Reshaping a nanobody against an anti-sigma F factor antagonist

A tyrosine, the only aromatic side chain in the site, stood between a hydrophobic patch and a run of lysines on the target, the anti-sigma F factor antagonist from Thermoanaerobacteraceae. The binder was a nanobody set against this mostly helical surface. Every structure and effect on binding described here was computed, not measured.

Target sequence: MGAKFSKKDSTLVVKIEGELDHHEAERVKRAIDEEYEKKSCKNMIFELKNLTFMDSSGIGVIIGRYKKVKNNGGKVAIVNANQHLKKVIEVSGLLRIIKCYNSLEEAIKDM

Starting nanobody: QVQLQESGGGLVQAGGSLRLSCAASGSIENVLLMTWYRQAPGKQREWVATMFITGNKYYASSVEGRFTLSRDNAKNTVYLQMNSLKPEDTAVYYCNLEIGNDDYWGQGTQVTVSS

Predicted complex (target, then binder):
């Protein structure tokens, strides 16, 4: 499984490692949804420090979780994306709906 | 208040095509996200596809390559072209438009794909 989880207050921190592509998207989506519901979280932070690749399927996982969290009254953020992933995120349109931070601590302050 | 009306659903044989429409009562020029969801009986609502105001389009892996989003701003309408339909695509399809922080929903249109 390419996702690991931790919780800070009501925020689920989702650490995605490796590649988030067509092959992994459905498994990662299900794992996130199960953990988010199991821990009764409000907000979600995607920790992307160790994410090396993301395609349109991966963008879809993030969009879907954004809508799920927003419908639950929560907020979504991205932290620690490397320079390549920052470009992917920028051109994807995700910055229109999700803020990116350079640290987990800064994102938590806005939650 | 923006009102949405989905249309274009119906009964279709597996392998067939349908085009869903989502007509808005006002301008969609400032819509940030245009999303289709679907919900099969007894299941949670499932994300299908999203188009950003920028024109970027994203699809769930289960429909990628078969479904295509488009829009016509002059008609205030968003479309979902569904090709190569399968029985597992059977669901009520919902249009969702996000303007600012507000979400607007239609009442849904039924798609039934027979084998």
């Amino acid at each position: 499984m390419g996702a690991k989880f931790s919780k800070k207050d009501s925020t689920l921190v989702v650490k995605i490692e490796g590649e988030l592509d067509h092959h992994e998207a459905e498994r990662v989506k299900r794992a996130i949804d199960e953990e988010y519901e199991k821990k009764s979280c409000k907000n979600m932070i995607f920790e992307l420090k160790n994410l090396t690749f993301m395609d349109s399927s991966g963008i879809g996982v993030i969009i879907g979780r954004y809508k799920k969290v927003k419908n639950n009254g929560g907020k979504v953020a991205i932290v620690n994306a490397n320079q390549h992933l920052k470009k992917v995120i920028e051109v994807s349109g995700l910055l229109r709906i999700i803020k990116c931070y350079n640290s987990l601590e800064e994102a938590i302050k806005d939650m | 208040q923006v009102q949405l009306q989905e249309s274009g659903g119906g009964l279709v044989q597996a392998g067939g095509s349908l085009r869903l429409s989502c007509a808005a009562s006002g301008s969609i020029e400032n819509v940030l996200l245009m999303t289709w969801y679907r919900q099969a009986p007894g299941k949670q609502r499932e994300w299908v596809a999203t188009m950003f105001i920028t024109g970027n389009k994203y699809y769930a892996s289960s429909v990628e390559g078969r479904f295509t989003l488009s829009r016509d701003n002059a008609k205030n309408t968003v479309y979902l072209q569904m090709n190569s339909l399968k029985p597992e695509d059977t669901a009520v399809y919902y249009c969702n438009l996000e303007i600012g922080n507000d979400d607007y929903w239609g009442q849904g249109t039924q798609v039934t794909v027979s084998s």

Residues are numbered sequentially along each chain, not by an antibody scheme. In the starting model, the nanobody's W47, T50, F52 and Y58 gathered around target I63, while L33 in CDR1 lay against the target's tyrosine, Y66, and I97. In CDR3, E98 and D103 formed salt bridges with target K67 and K70. Each step altered the best design so far, called the parent, and was compared with it.

Step 1. L33R, in CDR1, greatly reduced predicted binding. The leucine had rested on target Y66 and I97, whereas the arginine variant could not be placed reliably on the target. A long, positively charged side chain was probably a poor match for those nonpolar surfaces, especially with target K67 and K70 nearby. The starting design remained the parent.

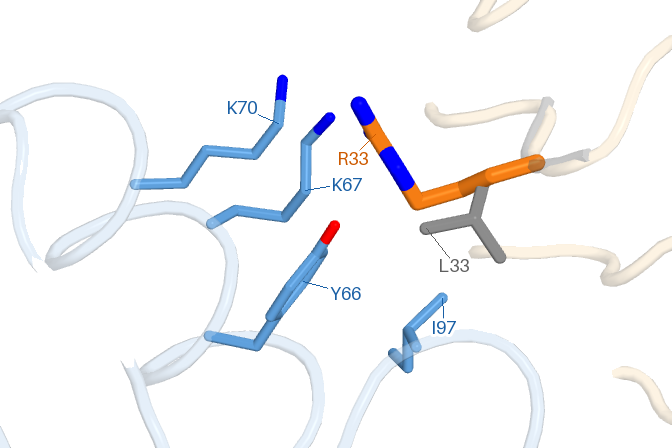
L33R laid onto the parent's pose, with the old side chain in gray, the new one in orange and target Y66, K67, K70 and I97 in blue. Here and below, any dashes link polar atoms that lie close in one sampled model; a bond that most other predictions lack is treated as absent in the text.

Step 2. The CDR2 pair I53L and Y58W had a negative predicted effect and was dropped. Tryptophan kept the tyrosine's contacts with target S56, I59 and S92, including the hydrogen bond to the S92 backbone, but lost target I63, as did the nanobody's W47. Leucine gave up the isoleucine's faint touch on target R96. Looser packing around I63 was a plausible cause, though neither substitution was tested alone.

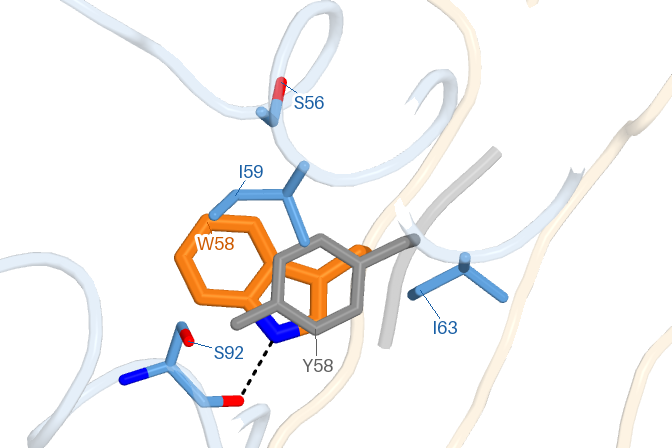
Y58W beside target S56, I59, I63 and S92.

Step 3. With I53V in CDR2 and D102V in CDR3, predicted binding improved, and both were carried forward. The smaller valine settled against target R96, which isoleucine had only grazed, and the nanobody's T54 joined it there. Position 102 had no lasting target contact before or after. A closer fit at R96 may have helped, but the credit belonged to the pair.

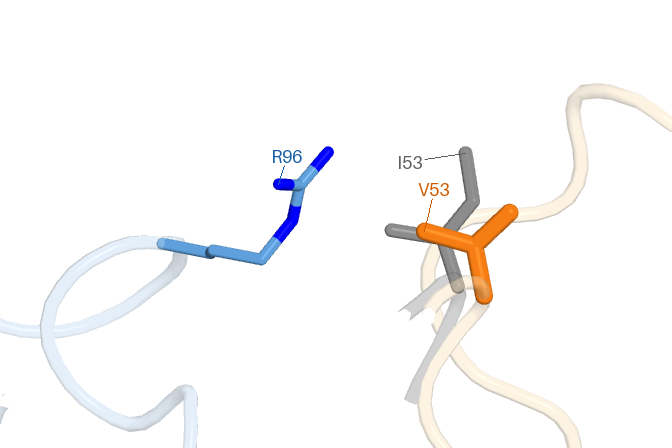
I53V next to target R96.

Step 4. Combining F52L and Y58R in CDR2 gave a strongly negative predicted effect, so the parent stayed. F52 had covered target I63, G93, L94 and I97, and Y58 had spanned target S56, I59, I63 and S92. No dependable model of the new complex emerged. Removing both rings, and putting a charge in place of one, likely disrupted the hydrophobic center of the interface.

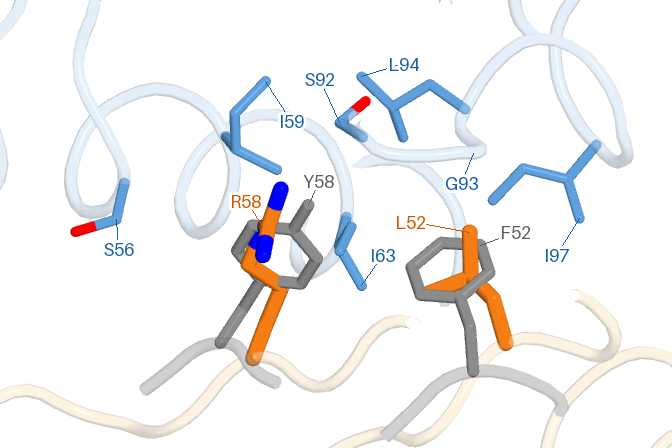
F52L and Y58R among target S56, I59, I63, S92, G93, L94 and I97.

Step 5. L33T in CDR1 and N101G in CDR3 together improved predicted binding, giving a new parent. Threonine traded the leucine's packing on target Y66 and I97 for a hydrogen bond to target K67. The nanobody's T35 also engaged that lysine as its N96 let go, and framework Q44 bonded to target K68. Residue 101 brushed target K70 in either form. A small hydroxyl-bearing side chain plausibly suited the lysine's charged tip, although the glycine could have contributed too.

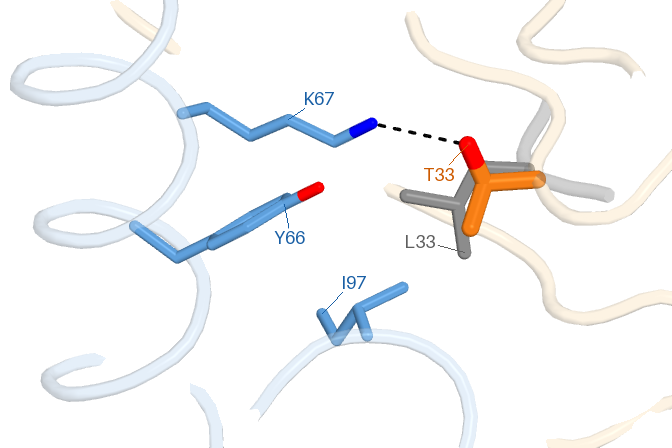
L33T with target Y66, K67 and I97.

Step 6. For F52W alone, in CDR2, the predicted effect was strongly negative, and phenylalanine was retained. In this parent its ring lay among target I63, G93, R96 and I97. The tryptophan variant found no convincing position on the target, which suggested that the space could not accommodate a larger, fused ring.

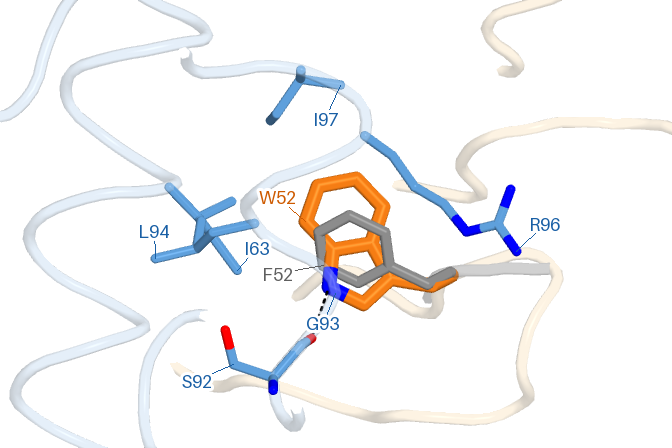
F52W amid target I63, S92, G93, L94, R96 and I97.

Step 7. The CDR1 substitutions N30G and T33M sharply reduced predicted binding and were set aside. Residue 30 stayed clear of the target. Methionine replaced the threonine's hydrogen bond with packing on target I63, Y66, K67 and I97, but the nanobody shifted and its T35 lost hold of K67. The broader packing may have come at the cost of pushing neighboring residues out of place.

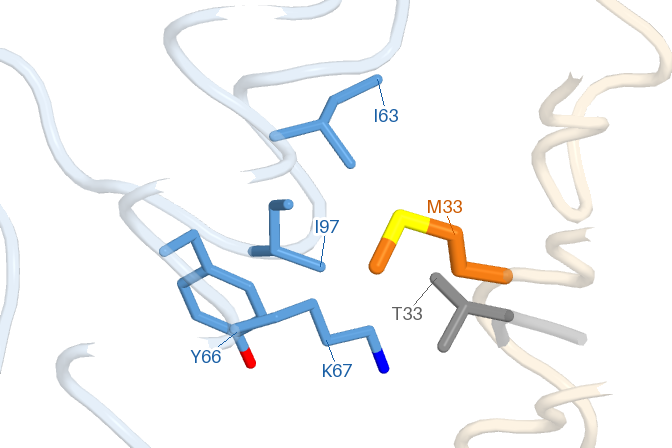
T33M against target I63, Y66, K67 and I97.

Step 8. Made by itself, N30G had a positive predicted effect and entered the parent. Neither residue made steady contact with the target, so the benefit was presumably indirect, perhaps through the backbone freedom of glycine. The nanobody's F52, V53 and E98 gained packing on target L94, R96 and Y66, respectively, while losses included the T35 hydrogen bond to target K67 and the E98 salt bridge to target K70. This result also pointed to methionine as the liability in step 7.

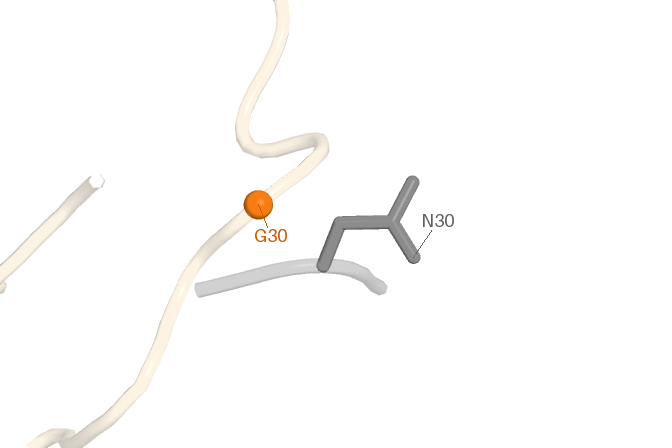
N30G, with the earlier nanobody laid onto the new pose and no target residue near enough to draw.

Step 9. T33L and M34T, adjacent in CDR1, left predicted binding much reduced, and neither was kept. Leucine returned to target Y66 and I97 but could not hydrogen-bond to target K67. The nanobody's T35 came away from K67, and its W47 from target I63. Residue 34 had no stable target contact, though replacing it could have disturbed the loop's support, so the blame could not be assigned to leucine alone.

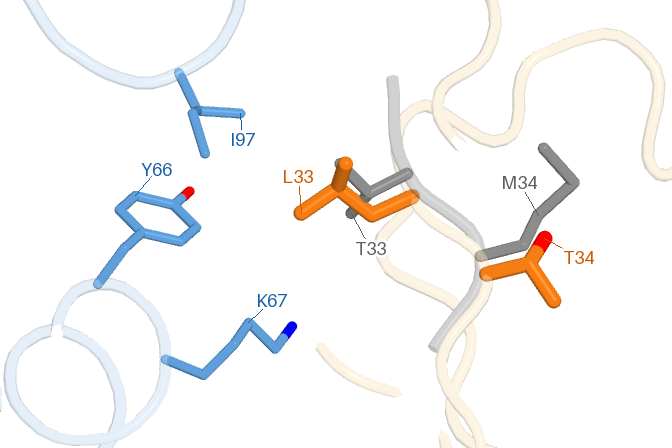
T33L and M34T near target Y66, K67 and I97.

Step 10. F52Y added a single hydroxyl to CDR2, and predicted binding was greatly reduced. Phenylalanine had been surrounded by target I63, G93, L94, R96 and I97; with tyrosine, the complex could not be modelled with confidence. The largely nonpolar pocket probably offered the hydroxyl too little room or no partner. The parent kept F52.

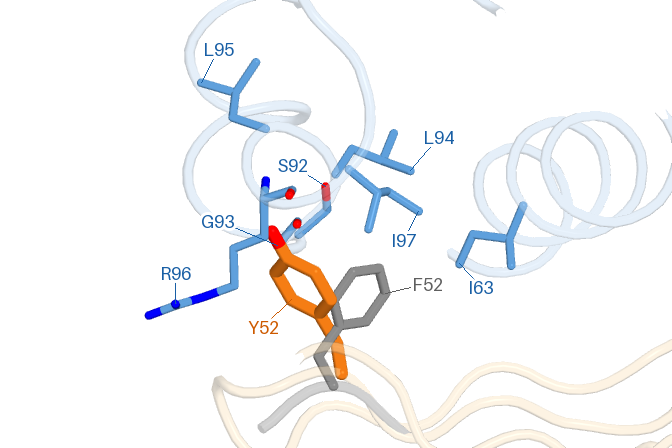
F52Y laid onto the parent's pose, with target I63, S92, G93, L94, L95, R96 and I97.

Step 11. After G101Q in CDR3, predicted binding was essentially unchanged, and glycine stayed. The backbone hydrogen bond from position 101 to target K70 disappeared, and glutamine found no regular partner. Meanwhile the nanobody's E98 regained its salt bridge to K70, and T35 its hydrogen bond to target K67. These exchanges may have roughly cancelled.

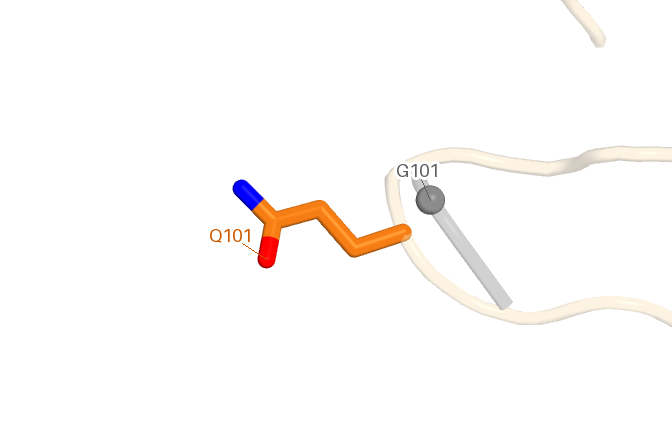
G101Q, with no target residue close enough to be shown.

Step 12. Pairing T33L in CDR1 with G100R in CDR3 had a large negative predicted effect, and the parent was unaltered. Leucine again exchanged the hydrogen bond to target K67 for packing on Y66 and I97, and the nanobody's T35 again lost K67. Arginine made no steady contact, although its charge may have been unwelcome near the target's lysines. The resemblance to step 9 strengthened the case for threonine without isolating it.

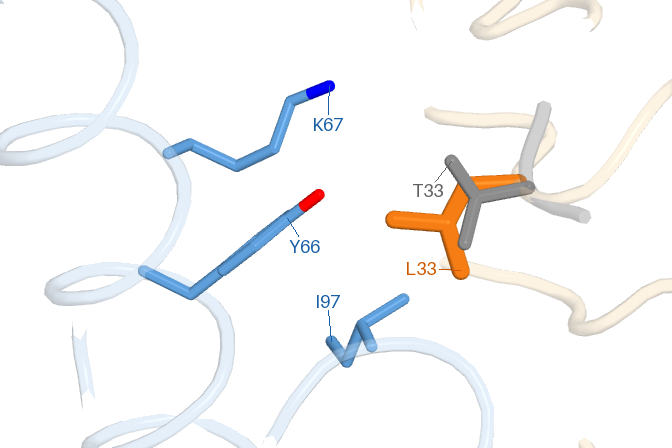
T33L alongside target Y66, K67 and I97.

Step 13. F52S, in CDR2, reduced predicted binding by a wide margin and was discarded. Serine hydrogen-bonded to the backbone of target S92, and the nanobody's T54 and N56 gained bonds to the backbone of target S92 and V91. However, the ring's packing on target I63, G93, L94, R96 and I97 was gone. The new polar bonds apparently could not repay that loss of buried surface.

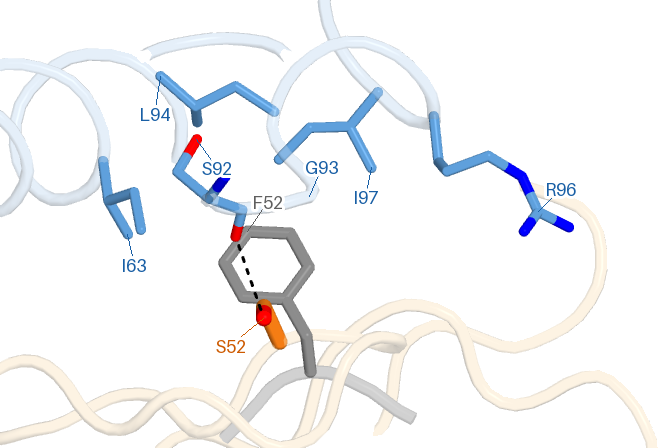
F52S with target I63, S92, G93, L94, R96 and I97.

Step 14. When L32Y in CDR1 accompanied F52N in CDR2, the predicted effect was strongly negative, and both were left behind. The variant had no trustworthy bound arrangement. L32 had only skimmed target R96 and I97, whereas F52 had filled the hydrophobic pocket. Given the single substitutions at position 52, the small, polar asparagine was the likelier cause.

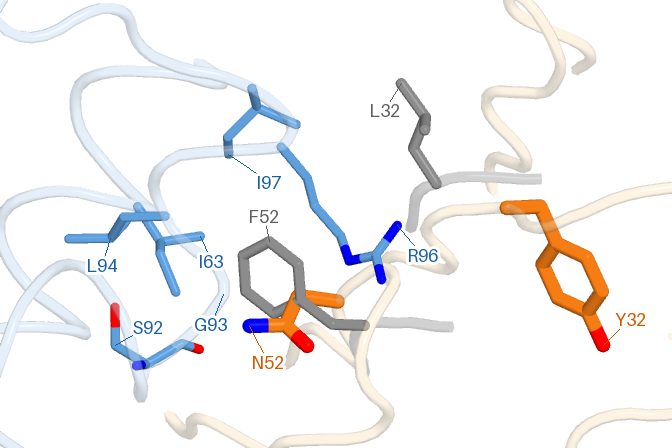
L32Y and F52N laid onto the parent's pose, near target I63, S92, G93, L94, R96 and I97.

Step 15. The CDR2 substitution N56T reduced predicted binding, so asparagine remained. It had lightly touched target V91 and S92, and threonine kept only a light touch on S92. That small difference explained little. The nanobody's F52 also lost target L94, hinting that a branched side chain at position 56 had nudged the loop.

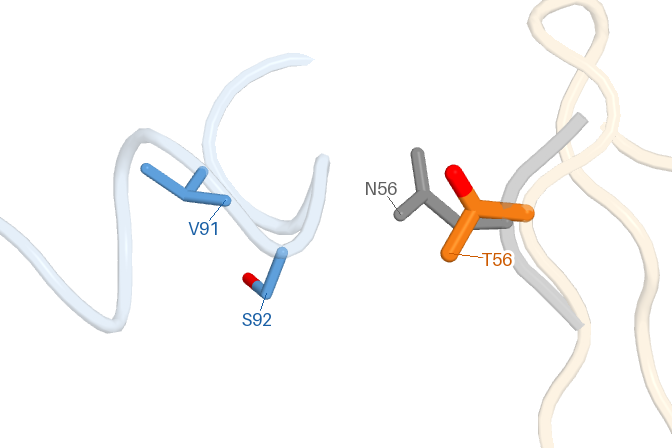
N56T beside target V91 and S92.

Step 16. With L32Y and T33S in CDR1, predicted binding was greatly reduced, and the parent stood. Serine preserved the hydrogen bond to target K67, tyrosine grazed target R96 but no longer I97, and the nanobody's F52 lost R96. Since other contacts were gained, the model did not readily explain so large a drop. Either the tyrosine's bulk or the missing threonine methyl could have mattered.

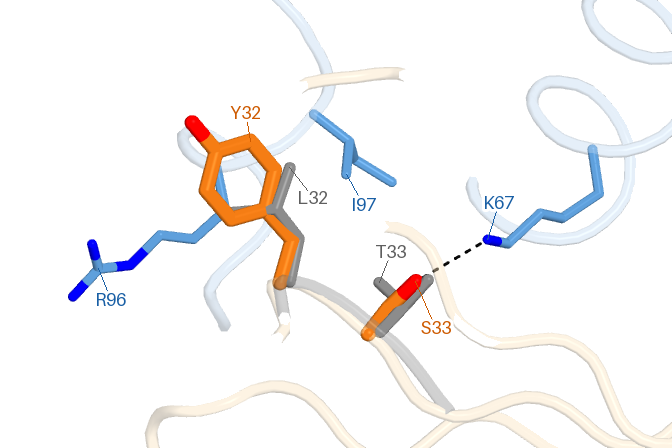
L32Y and T33S with target K67, R96 and I97.

Step 17. Y58L in CDR2 and G101D in CDR3 had a strongly negative predicted effect and were not adopted. Leucine still met target I59 and S92 but lost S56, I63 and the hydrogen bond to the S92 backbone. Aspartate kept the backbone bond to target K70 without adding a salt bridge of its own. The loss of the tyrosine's reach and hydroxyl seemed the more probable explanation, though it was not tested separately.

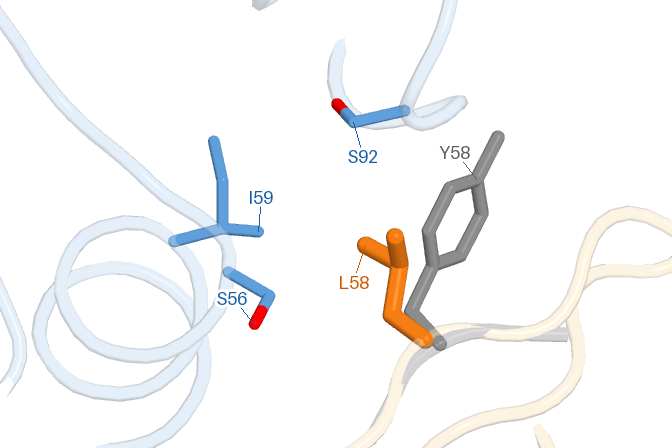
Y58L, with the earlier nanobody laid onto the new pose, beside target S56, I59 and S92.

The best design overall was the one from step 8, carrying N30G, L33T, I53V, N101G and D102V. Its predicted binding was greatly improved over the start, and its interface was modelled with confidence.

Final nanobody: QVQLQESGGGLVQAGGSLRLSCAASGSIEGVLTMTWYRQAPGKQREWVATMFVTGNKYYASSVEGRFTLSRDNAKNTVYLQMNSLKPEDTAVYYCNLEIGGVDYWGQGTQVTVSS

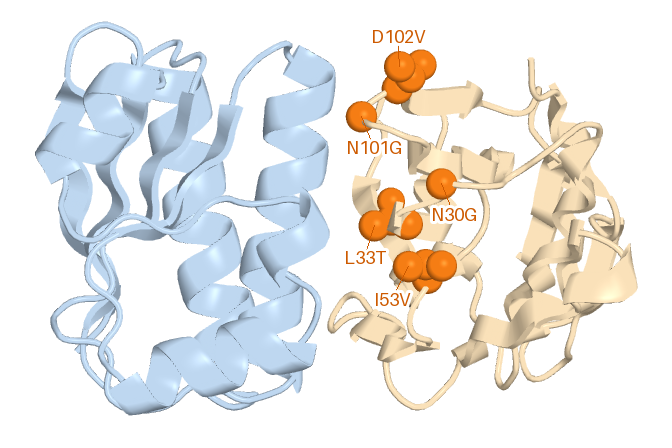
The whole final complex, with the target in pale blue, the nanobody in pale orange and the side chains that differ from the start as orange spheres.

The predictions favored a binder that covered target I63 and its surroundings with closely fitted rings. Position 52 called for phenylalanine, since tryptophan, tyrosine and serine each sharply reduced predicted binding. Tyrosine at position 58 combined packing with a hydrogen bond to the backbone of target S92, and every variant replacing it fared worse, though always with a second substitution. The nanobody's W47 and T50 completed this cluster, and valine at position 53, adopted as part of a pair, rested on target R96.

Toward target K67 and K70, the models favored polar partners: threonine at position 33, on the evidence of paired substitutions, supported by the acidic E98 and D103, which were never varied. Glycine was preferred to asparagine at position 30, and asparagine to threonine at position 56, while position 101 accepted glycine or glutamine. The predictions argued against long or positively charged side chains at position 33, against disturbing the CDR2 aromatics, and against treating extra contacts as proof of a better fit.